# An antibody Fv against the putative sporulation protein YqfC

Target, YqfC from Eubacteriales (possibly a single domain of the protein): MNVPGDVLYGDVLVRLSGNREAIIENYKGILLYTPEEIAVACKKFTLRFCGEHMHIQYFSGSDMKVIGTIETITYVSNGDLCF

Starting Fv: VH: QVQLVQSGAEVKETGESLNISCKVSGNSFTIYFISWVRQMPGNGLEWMGRIEHGNSGTNYRPSFQGHVTISADKSTSTAYLQWRSLKASDTAMYYCARDALAIFRGKIYSTSPYIWGQGTMVTVSS VL: EIVMTQSPLTLPVTPGAPASISCRSSQSLLNDYGNNLLDWYLQKPGQSPQLLIYLASNRLSGVPDRFSGSGSGTDFTLKISRVEAEDVGVYYCMQSLDGHDFGQGTRLEIK

Co-folded model of the target and the binder:
Amino acid sequence: MNVPGDVLYGDVLVRLSGNREAIIENYKGILLYTPEEIAVACKKFTLRFCGEHMHIQYFSGSDMKVIGTIETITYVSNGDLCF
Amino acid sequence: QVQLVQSGAEVKETGESLNISCKVSGNSFTIYFISWVRQMPGNGLEWMGRIEHGNSGTNYRPSFQGHVTISADKSTSTAYLQWRSLKASDTAMYYCARDALAIFRGKIYSTSPYIWGQGTMVTVSS
Amino acid sequence: EIVMTQSPLTLPVTPGAPASISCRSSQSLLNDYGNNLLDWYLQKPGQSPQLLIYLASNRLSGVPDRFSGSGSGTDFTLKISRVEAEDVGVYYCMQSLDGHDFGQGTRLEIK
């Protein structure tokens, strides 16, 4: 299946390894970064990671890796998010 | 869990030096910032400045530049607020806070005090 | 330095009634990326401040959904849809565009 280029560059991709690791690709920005909450701005929504002892192991302009204990991942509608 | 524990209350006289501390405990593996916030008796909150814990980069509110020193000890995860010579107007509650970060295109573009210490009361008498 | 002006400074509210707190900044808090760098804090009696709302409208995890933030540019509002006894304290807005400046605070009281 061929994926259009704008779909690849627009949609957030999340790869989970158990509840200890998440690799997030094509995110727009990080609105909040704490050990208990990481709010990741995406194209159409915010992904809210809640847990314990979370930290970002690495990040680039559009990719990052979160490690720690991930308890919930929630899609959150934010009104006027812009990136 | 991450906690900030501040040093105890201080009763000092005008002209004395003072160093108060803020120890960060818990499992933190990330870059973080510690802010200091003053609350004079009966008044609101006043941000004094912050330090990046790790590289000791500081950012001061201009009115506090040169009046206090913000520093950190990387090996003990402790931030400090220091005066060389206290004034009676330094009487206040002092909070430290670990900032939450906002990041865009790989850069930190804002911080916000998030996890707060219990406060250190400083009383300066003439 | 950005002047942050809150109103009212004292807000007596009947339990269960809504509350609304205004915050105005002396310059726009909208950054180059389109986000409003405005936070709301609550300081309950005898406690350290706590963050409630970040980037104007985002509720911190664990903050009840009766709290909501809105506004853009220079005008911002915190609303509590149904005030409860535990909401008593002083509310501060804070700008994060250039260092930090707090508003003077709004004391919420139950009458």
């Amino acid at each position: 299946m061929n994926v259009p280029g704008d779909v690849l560059y627009g949609d957030v991709l999340v790869r989970l390894s158990g509840n200890r690791e998440a690799i997030i690709e094509n995110y727009k920005g990080i609105l909040l970064y704490t050990p208990e909450e990481i709010a990741v701005a995406c194209k159409k929504f915010t992904l809210r990671f809640c847990g314990e002892h979370m930290h970002i192991q690495y990040f680039s302009g559009s990719d990052m890796k979160v490690i720690g204990t991930i308890e919930t991942i929630t899609y959150v509608s934010n009104g006027d998010l812009c990136f | 869990q991450v906690q900030l524990v501040q040093s105890g209350a201080e009763v000092k006289e005008t002209g004395e030096s003072l160093n108060i501390s803020c120890k960060v405990s818990g499992n933190s593996f990330t870059i973080y910032f510690i802010s200091w916030v003053r609350q004079m008796p009966g008044n609101g909150l006043e941000w004094m400045g912050r330090i990046e814990h790790g590289n000791s980069g500081t950012n001061y509110r201009p009115s506090f530049q040169g009046h206090v020193t913000i520093s950190a000890d990387k090996s003990t995860s402790t931030a400090y607020l220091q005066w060389r010579s206290l004034k009676a107007s330094d009487t206040a509650m002092y909070y430290c806070a670990r900032d939450a970060l906002a990041i865009f295109r790989g850069k930190i573009y804002s911080t916000s005090p998030y996890i707060w210490g219990q406060g250190t009361m400083v009383t300066v008498s003439s | 330095e950005i002047v942050m002006t809150q109103s009212p400074l004292t807000l007596p509210v009947t339990p269960g009634a809504p509350a609304s707190i205004s915050c105005r900044s002396s310059q726009s808090l909208l950054n180059d990326y389109g986000n409003n760098l405005l936070d709301w804090y609550l300081q309950k009696p005898g406690q350290s401040p706590q963050l409630l709302i970040y980037l104007a409208s985002n509720r911190l995890s664990g903050v009840p959904d009766r709290f909501s933030g809105s506004g853009s540019g220079t005008d911002f509002t915190l609303k509590i849809s149904r005030v409860e006894a535990e909401d008593v304290g002083v509310y501060y807005c804070m700008q994060s565009l250039d260092g930090h400046d707090f508003g003077q605070g709004t004391r919420l009281e139950i009458k």

The site centred on the target's strand residues I30 to T34 and the loop at P35 and E36. In the starting design, CDR-H3 ran alongside this stretch, with backbone hydrogen bonds from VH L101 to target Y33 and from VH I103 to target I30. CDR-H1 lay against target H55, while VL residues in and beside CDR-L2 covered target L31 and L32.

All structures and changes in binding described here came from prediction, not experiment. Residues are numbered sequentially along each chain rather than by an antibody scheme. Each mutant was built on the best design so far, called the reference, and compared with it.

## CDR-H1 and CDR-L2 on the flanks of the site

VH S28D ranked better than the starting design and became the reference. The serine in CDR-H1 had made no lasting contact, whereas the aspartate just reached target H55. Elsewhere, VH Y109 gained contact with target F83, and VH I115 with target P35. A carboxylate is a plausible partner for histidine, although so light a contact may not explain the whole gain.

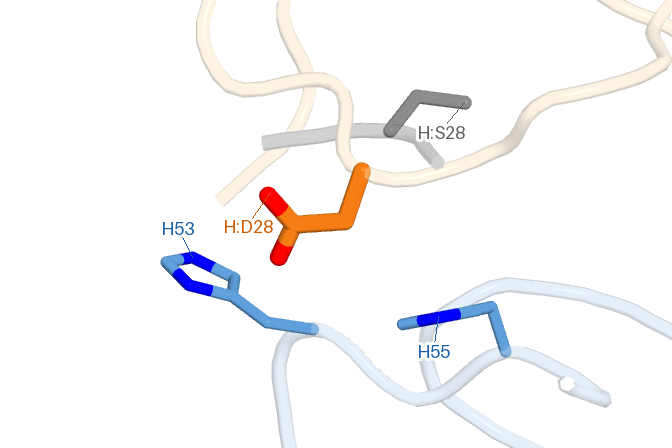
VH S28D beside target H53 and H55, with the old side chain in gray, the new one in orange and target residues in blue. In every panel, a dashed line is a polar contact in that particular model; some don't hold up in repeat predictions, and the text doesn't count them.

VH D28L ranked lower, so the aspartate stayed. The reference had grazed target H55 from this position, but the leucine mutant could not be placed reliably on the target, leaving no new contacts to explain the drop.

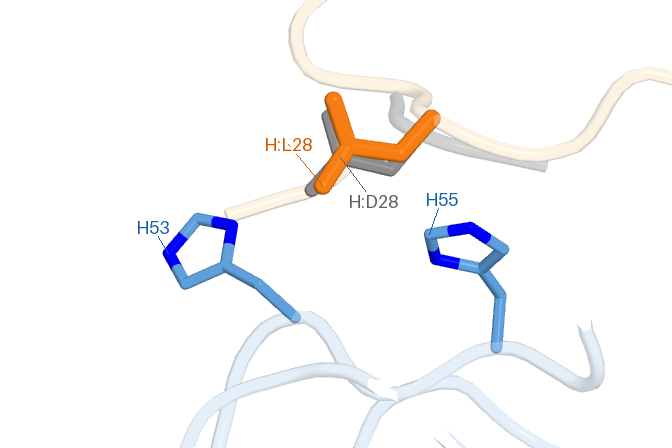
VH D28L with target H53 and H55.

With VL N58R, in CDR-L2, the design ranked higher, and the mutation was kept. The asparagine had only brushed target L81, while the arginine lay against target L31. Its long aliphatic stem probably helped cover that leucine while leaving the charged tip exposed. CDR-H3 contacts shifted too: VH F104 traded target K28 and F83 for G29 and L31, and VH I108 met target F59. VH V2 lost contact with target P35.

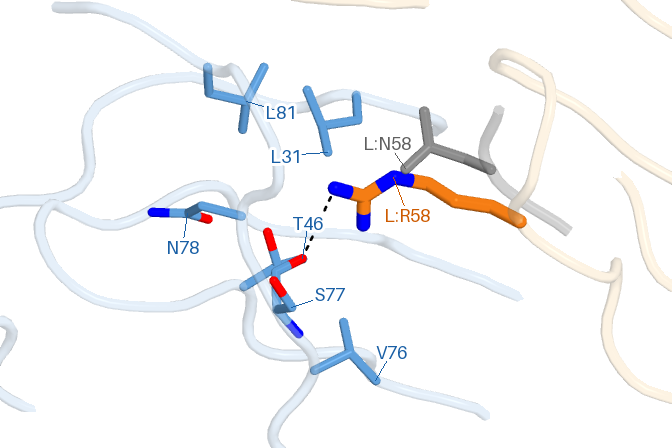
VL N58R among target L31, T46, N78 and L81.

## CDR-H3 and the VL framework along the central strand

The CDR-H3 double mutant VH A102F and I103L ranked far worse and was dropped. In the reference, VH A102 sat lightly against target I30 and L31. VH I103 made its backbone hydrogen bond to target I30 and nestled among target I30, Y33 and F59. No dependable binding mode emerged for the mutant. A phenyl ring may have crowded the paired backbones, or leucine may have suited the extended chain less well than β-branched isoleucine, but the two effects were not separated.

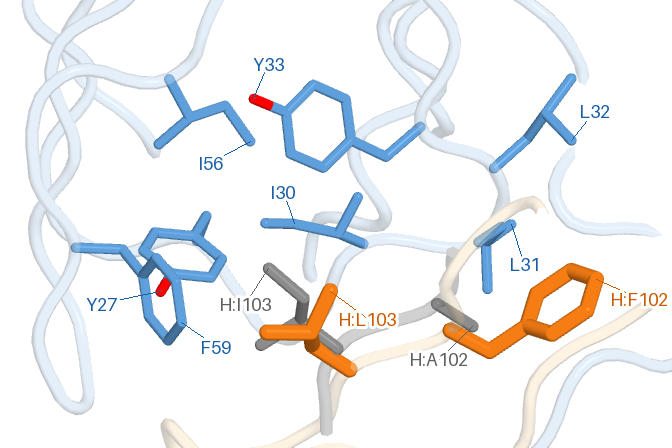
VH A102F and I103L near target I30, L31, Y33 and F59.

VH Y114R also ranked far below the reference. The tyrosine, near the end of CDR-H3, had rested on target T34 and P35, and with arginine the placement of the Fv became uncertain. Aromatic rings stack well against proline, so a flexible, charged side chain may have been a poor substitute here.

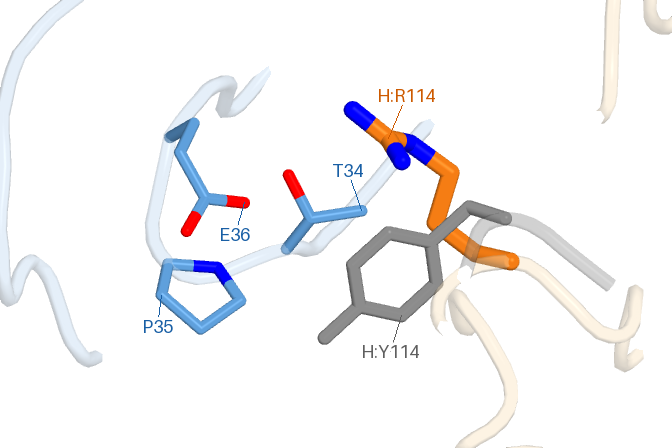
VH Y114R next to target T34, P35 and E36.

The framework mutation VL Y54F ranked far worse, and the tyrosine was retained. It had contacted target L32 and hydrogen-bonded to target E37. Phenylalanine still lay against target L32 and also reached L31, but it has no hydroxyl to offer the glutamate. This suggested that hydrophobic contact alone was not enough at this position.

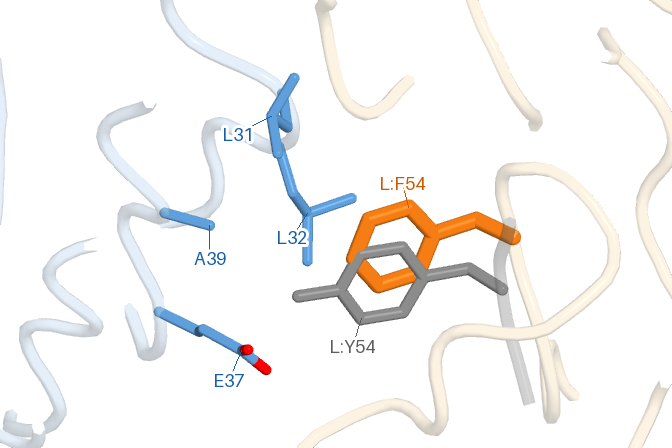
VL Y54F with target L31, L32, E37 and A39.

## The CDR loops around the rim

VL L37A, in CDR-L1, ranked higher and was carried forward. Neither leucine nor alanine made a stable contact with the target, so the benefit was presumably indirect. VL N35 gained a hydrogen bond to the backbone of target C82, VL Y54 reached target L31, and VH V2 returned to target P35. The smaller side chain may have let neighbouring residues settle closer to the target.

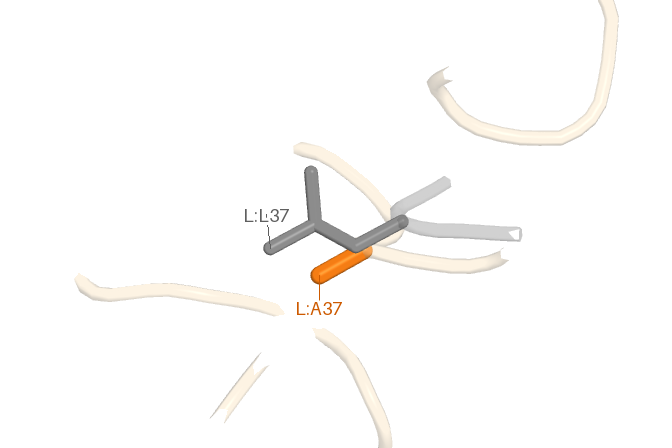
VL L37A, with no target residue near enough to be drawn.

Together, VH F29S in CDR-H1 and VH K107E in CDR-H3 ranked better, giving a new reference. The phenylalanine had spread across target Y33, T34, P35 and H55, and the serine replaced that packing with a hydrogen bond to target Y33. At VH 107, lysine had had no regular partner, while glutamate skimmed target F59.

Around them, VH D28 sat more firmly on target H55, VH Y114 hydrogen-bonded to target E36, and VH I115 regained target P35. Contacts were lost between VH A100 and target L32, VH I103 and target Y33, and VH I108 and target F59. A small polar residue may have fitted beside the target tyrosine better than a bulky ring, but neither mutation was tested alone.

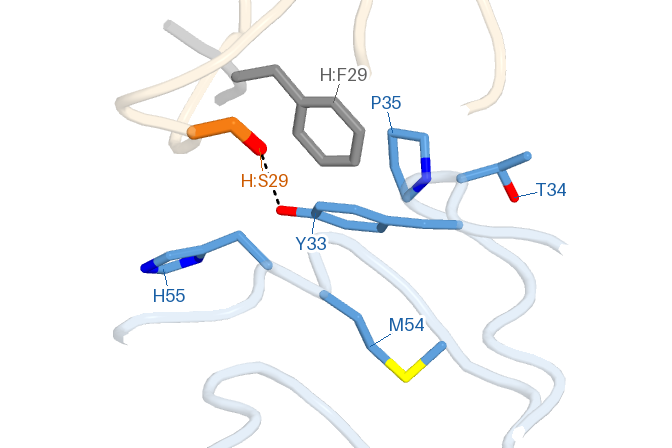
VH F29S beside target Y33, T34, P35 and H55.

VL N31D ranked about level with the reference and was not adopted at this step. This CDR-L1 position had no persistent target contact with either side chain. VL N35 lost its hydrogen bond and packing with target C82, and VH V2 left target P35, at no evident net cost.

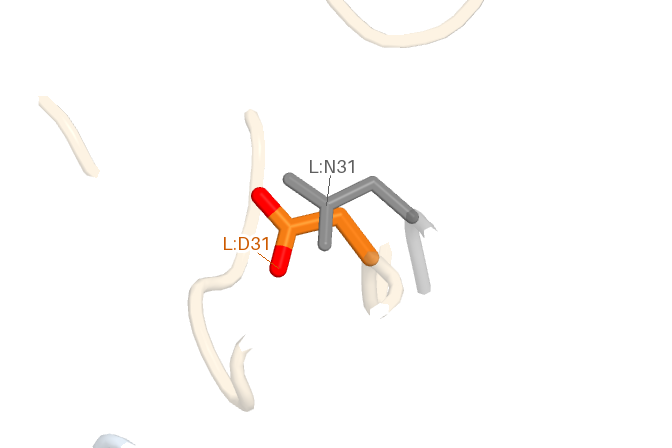
VL N31D, with no target residue within drawing range.

The VH D28W mutant ranked worse and was set aside. The aspartate had lain against target H55, and the tryptophan covered both H53 and H55. Across the interface, however, VL Y33 lost target F83, and VL N35 lost its hold on target C82. The large ring may have shifted the Fv at the expense of CDR-L1, though the VL N35 contacts had also vanished in the previous mutant without penalty.

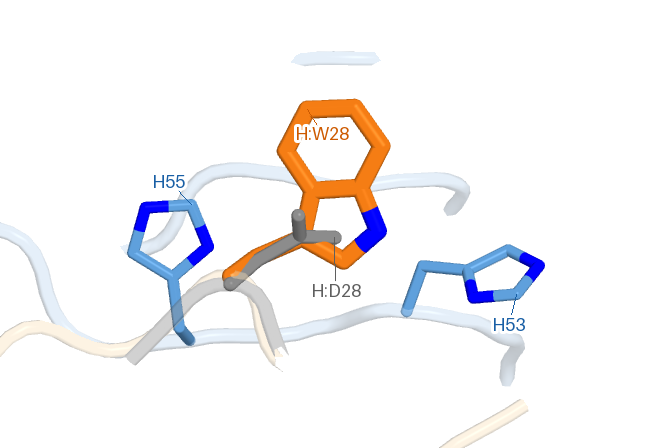
VH D28W against target H53 and H55.

VH S56G, in CDR-H2, left the ranking essentially unchanged, and the serine was kept. Neither residue engaged the target, consistent with a position outside the interface.

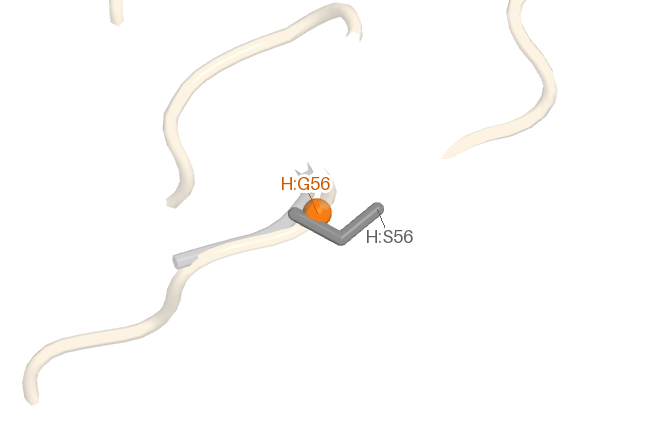
VH S56G, with no target residue close enough to show.

VH D28L, now made on the current reference, ranked about the same and was not taken up. Leucine rested on target H55 much as aspartate had, and only the contact between VH V2 and target P35 disappeared. A negative charge therefore seemed dispensable in this background. Since the same mutation had ranked lower earlier, its effect appeared to depend on the surrounding sequence.

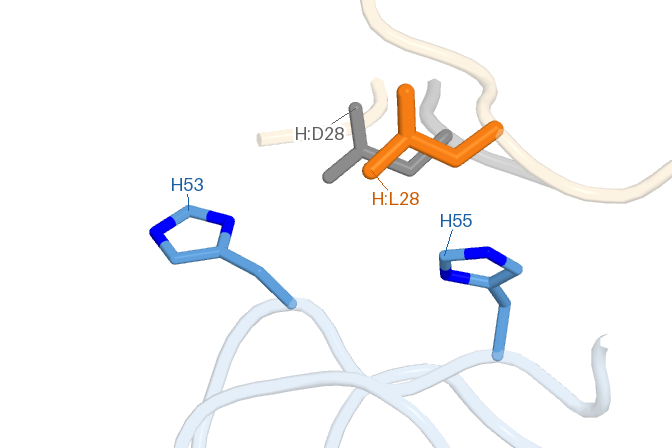
VH D28L alongside target H53 and H55.

A mutant combining VH T30P, R105D and I108V with VL N31D ranked higher, and all four mutations entered the reference. In CDR-H1, the threonine had made no consistent contact, whereas the proline lightly met target H55, I56 and Q57. In CDR-H3, VH R105 had grazed target G61 and F83, and the aspartate kept only G61. Shortening VH I108 to valine removed a faint contact with target F59, and VL 31 still had no partner.

Elsewhere, VL Y33 formed a backbone-to-backbone hydrogen bond with target C82, while the bond from VL N35 to that residue was lost. VL S61 gained a hydrogen bond to target E37. VL Y33 left target F83, and VH V2 left target P35. Proline may have stiffened CDR-H1 in a useful shape, but no single mutation could be credited. Only VL N31D had been tried alone, and it had been neutral.

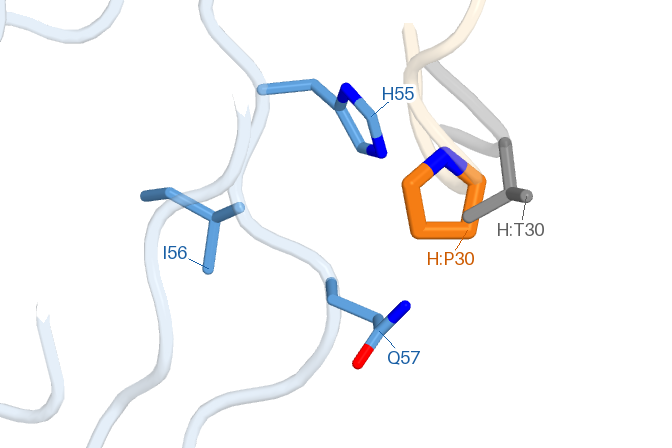
VH T30P near target H55, I56 and Q57.

## The leucine patch and the paired backbones

VL Y54L ranked far lower than the reference and was discarded. The tyrosine had covered target L31 and L32, while leucine reached only L32. Its neighbours suffered as well: VL R58 lost both target L31 and a hydrogen bond to the backbone of target N78, and VL S61 lost a hydrogen bond to target E37. Taken with the phenylalanine result, this suggested that the position needed the whole tyrosine, ring and hydroxyl, even though its own bond to target E37 was not present in every reference.

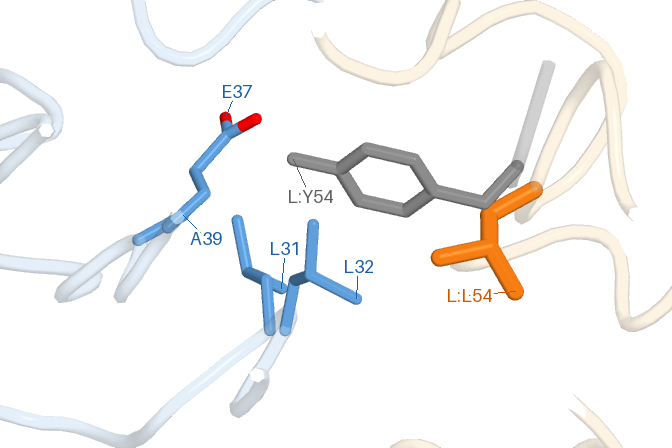
VL Y54L with target L31, L32, E37 and A39.

Combining VH S29D, I103P, G106L and Y114N gave a mutant that ranked far worse, so the reference stood. Beforehand, VH S29 had hydrogen-bonded to target Y33, and VH I103 had paired with the backbone of target I30 while contacting I30 and F59. VH G106 had skirted target F59, S60 and G61, and VH Y114 had lain on target T34 and bonded to E36.

The mutant yielded no trustworthy complex, so any cause had to be inferred. Proline lacks an amide hydrogen and could have disrupted the backbone pairing. The added bulk at VH 106, the lost ring at VH 114 and the new charge at VH 29 could each have contributed too.

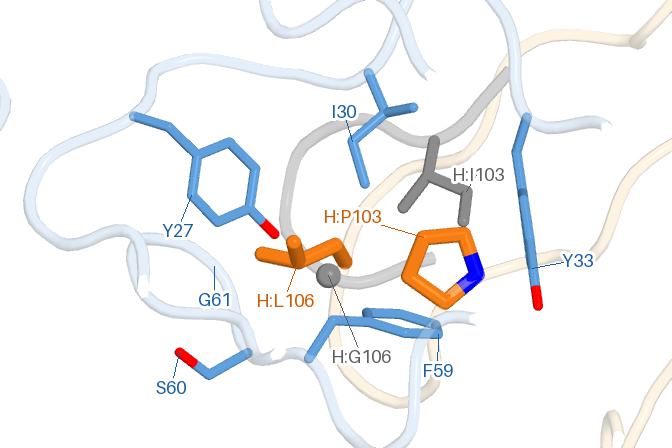
VH I103P and G106L overlaid on the reference pose, near target I30, Y33, F59, S60 and G61.

## The interface as a whole

The best design carried VH S28D, F29S, T30P, R105D, K107E and I108V, with VL N31D, L37A and N58R. It ranked far better than the starting Fv, and its interface was predicted with confidence.

Best design: VH: QVQLVQSGAEVKETGESLNISCKVSGNDSPIYFISWVRQMPGNGLEWMGRIEHGNSGTNYRPSFQGHVTISADKSTSTAYLQWRSLKASDTAMYYCARDALAIFDGEVYSTSPYIWGQGTMVTVSS VL: EIVMTQSPLTLPVTPGAPASISCRSSQSLLDDYGNNALDWYLQKPGQSPQLLIYLASRRLSGVPDRFSGSGSGTDFTLKISRVEAEDVGVYYCMQSLDGHDFGQGTRLEIK

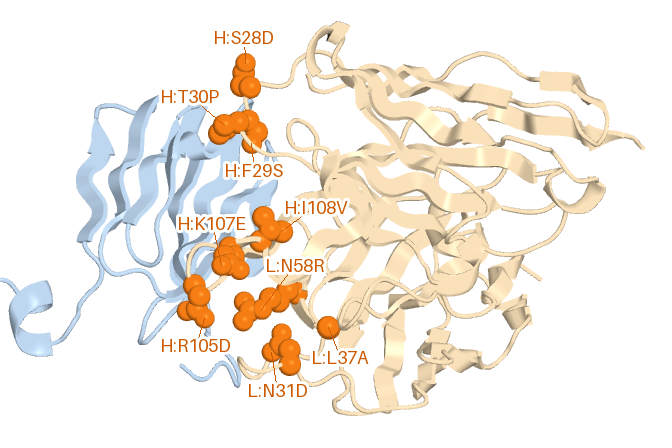
The whole final complex, with the target in pale blue, the Fv in pale orange and side chains that differ from the start as orange spheres.

The predictions favored a binder whose CDR-H3 paired with the target backbone, through VH L101 at target Y33 and VH I103 at target I30. Hydrophobic side chains backed up that pairing, with VH I103 on target I30 and F59 and VH F104 on target G29, L31 and F83. Tyrosine was preferred at VH 114, by target T34 and E36, and at VL 54, over target L31 and L32. Arginine at VL 58 added cover for target L31 and reached the backbone of N78.

At the rim, the favored design used small polar residues: VH D28 at target H55, VH S29 at target Y33 and VL S61 at target E37. Alanine was preferred to leucine at VL 37, away from direct contact. The predictions argued against replacing either tyrosine, against tryptophan at VH 28, and against combinations that put bulk or proline into VH 102 and 103.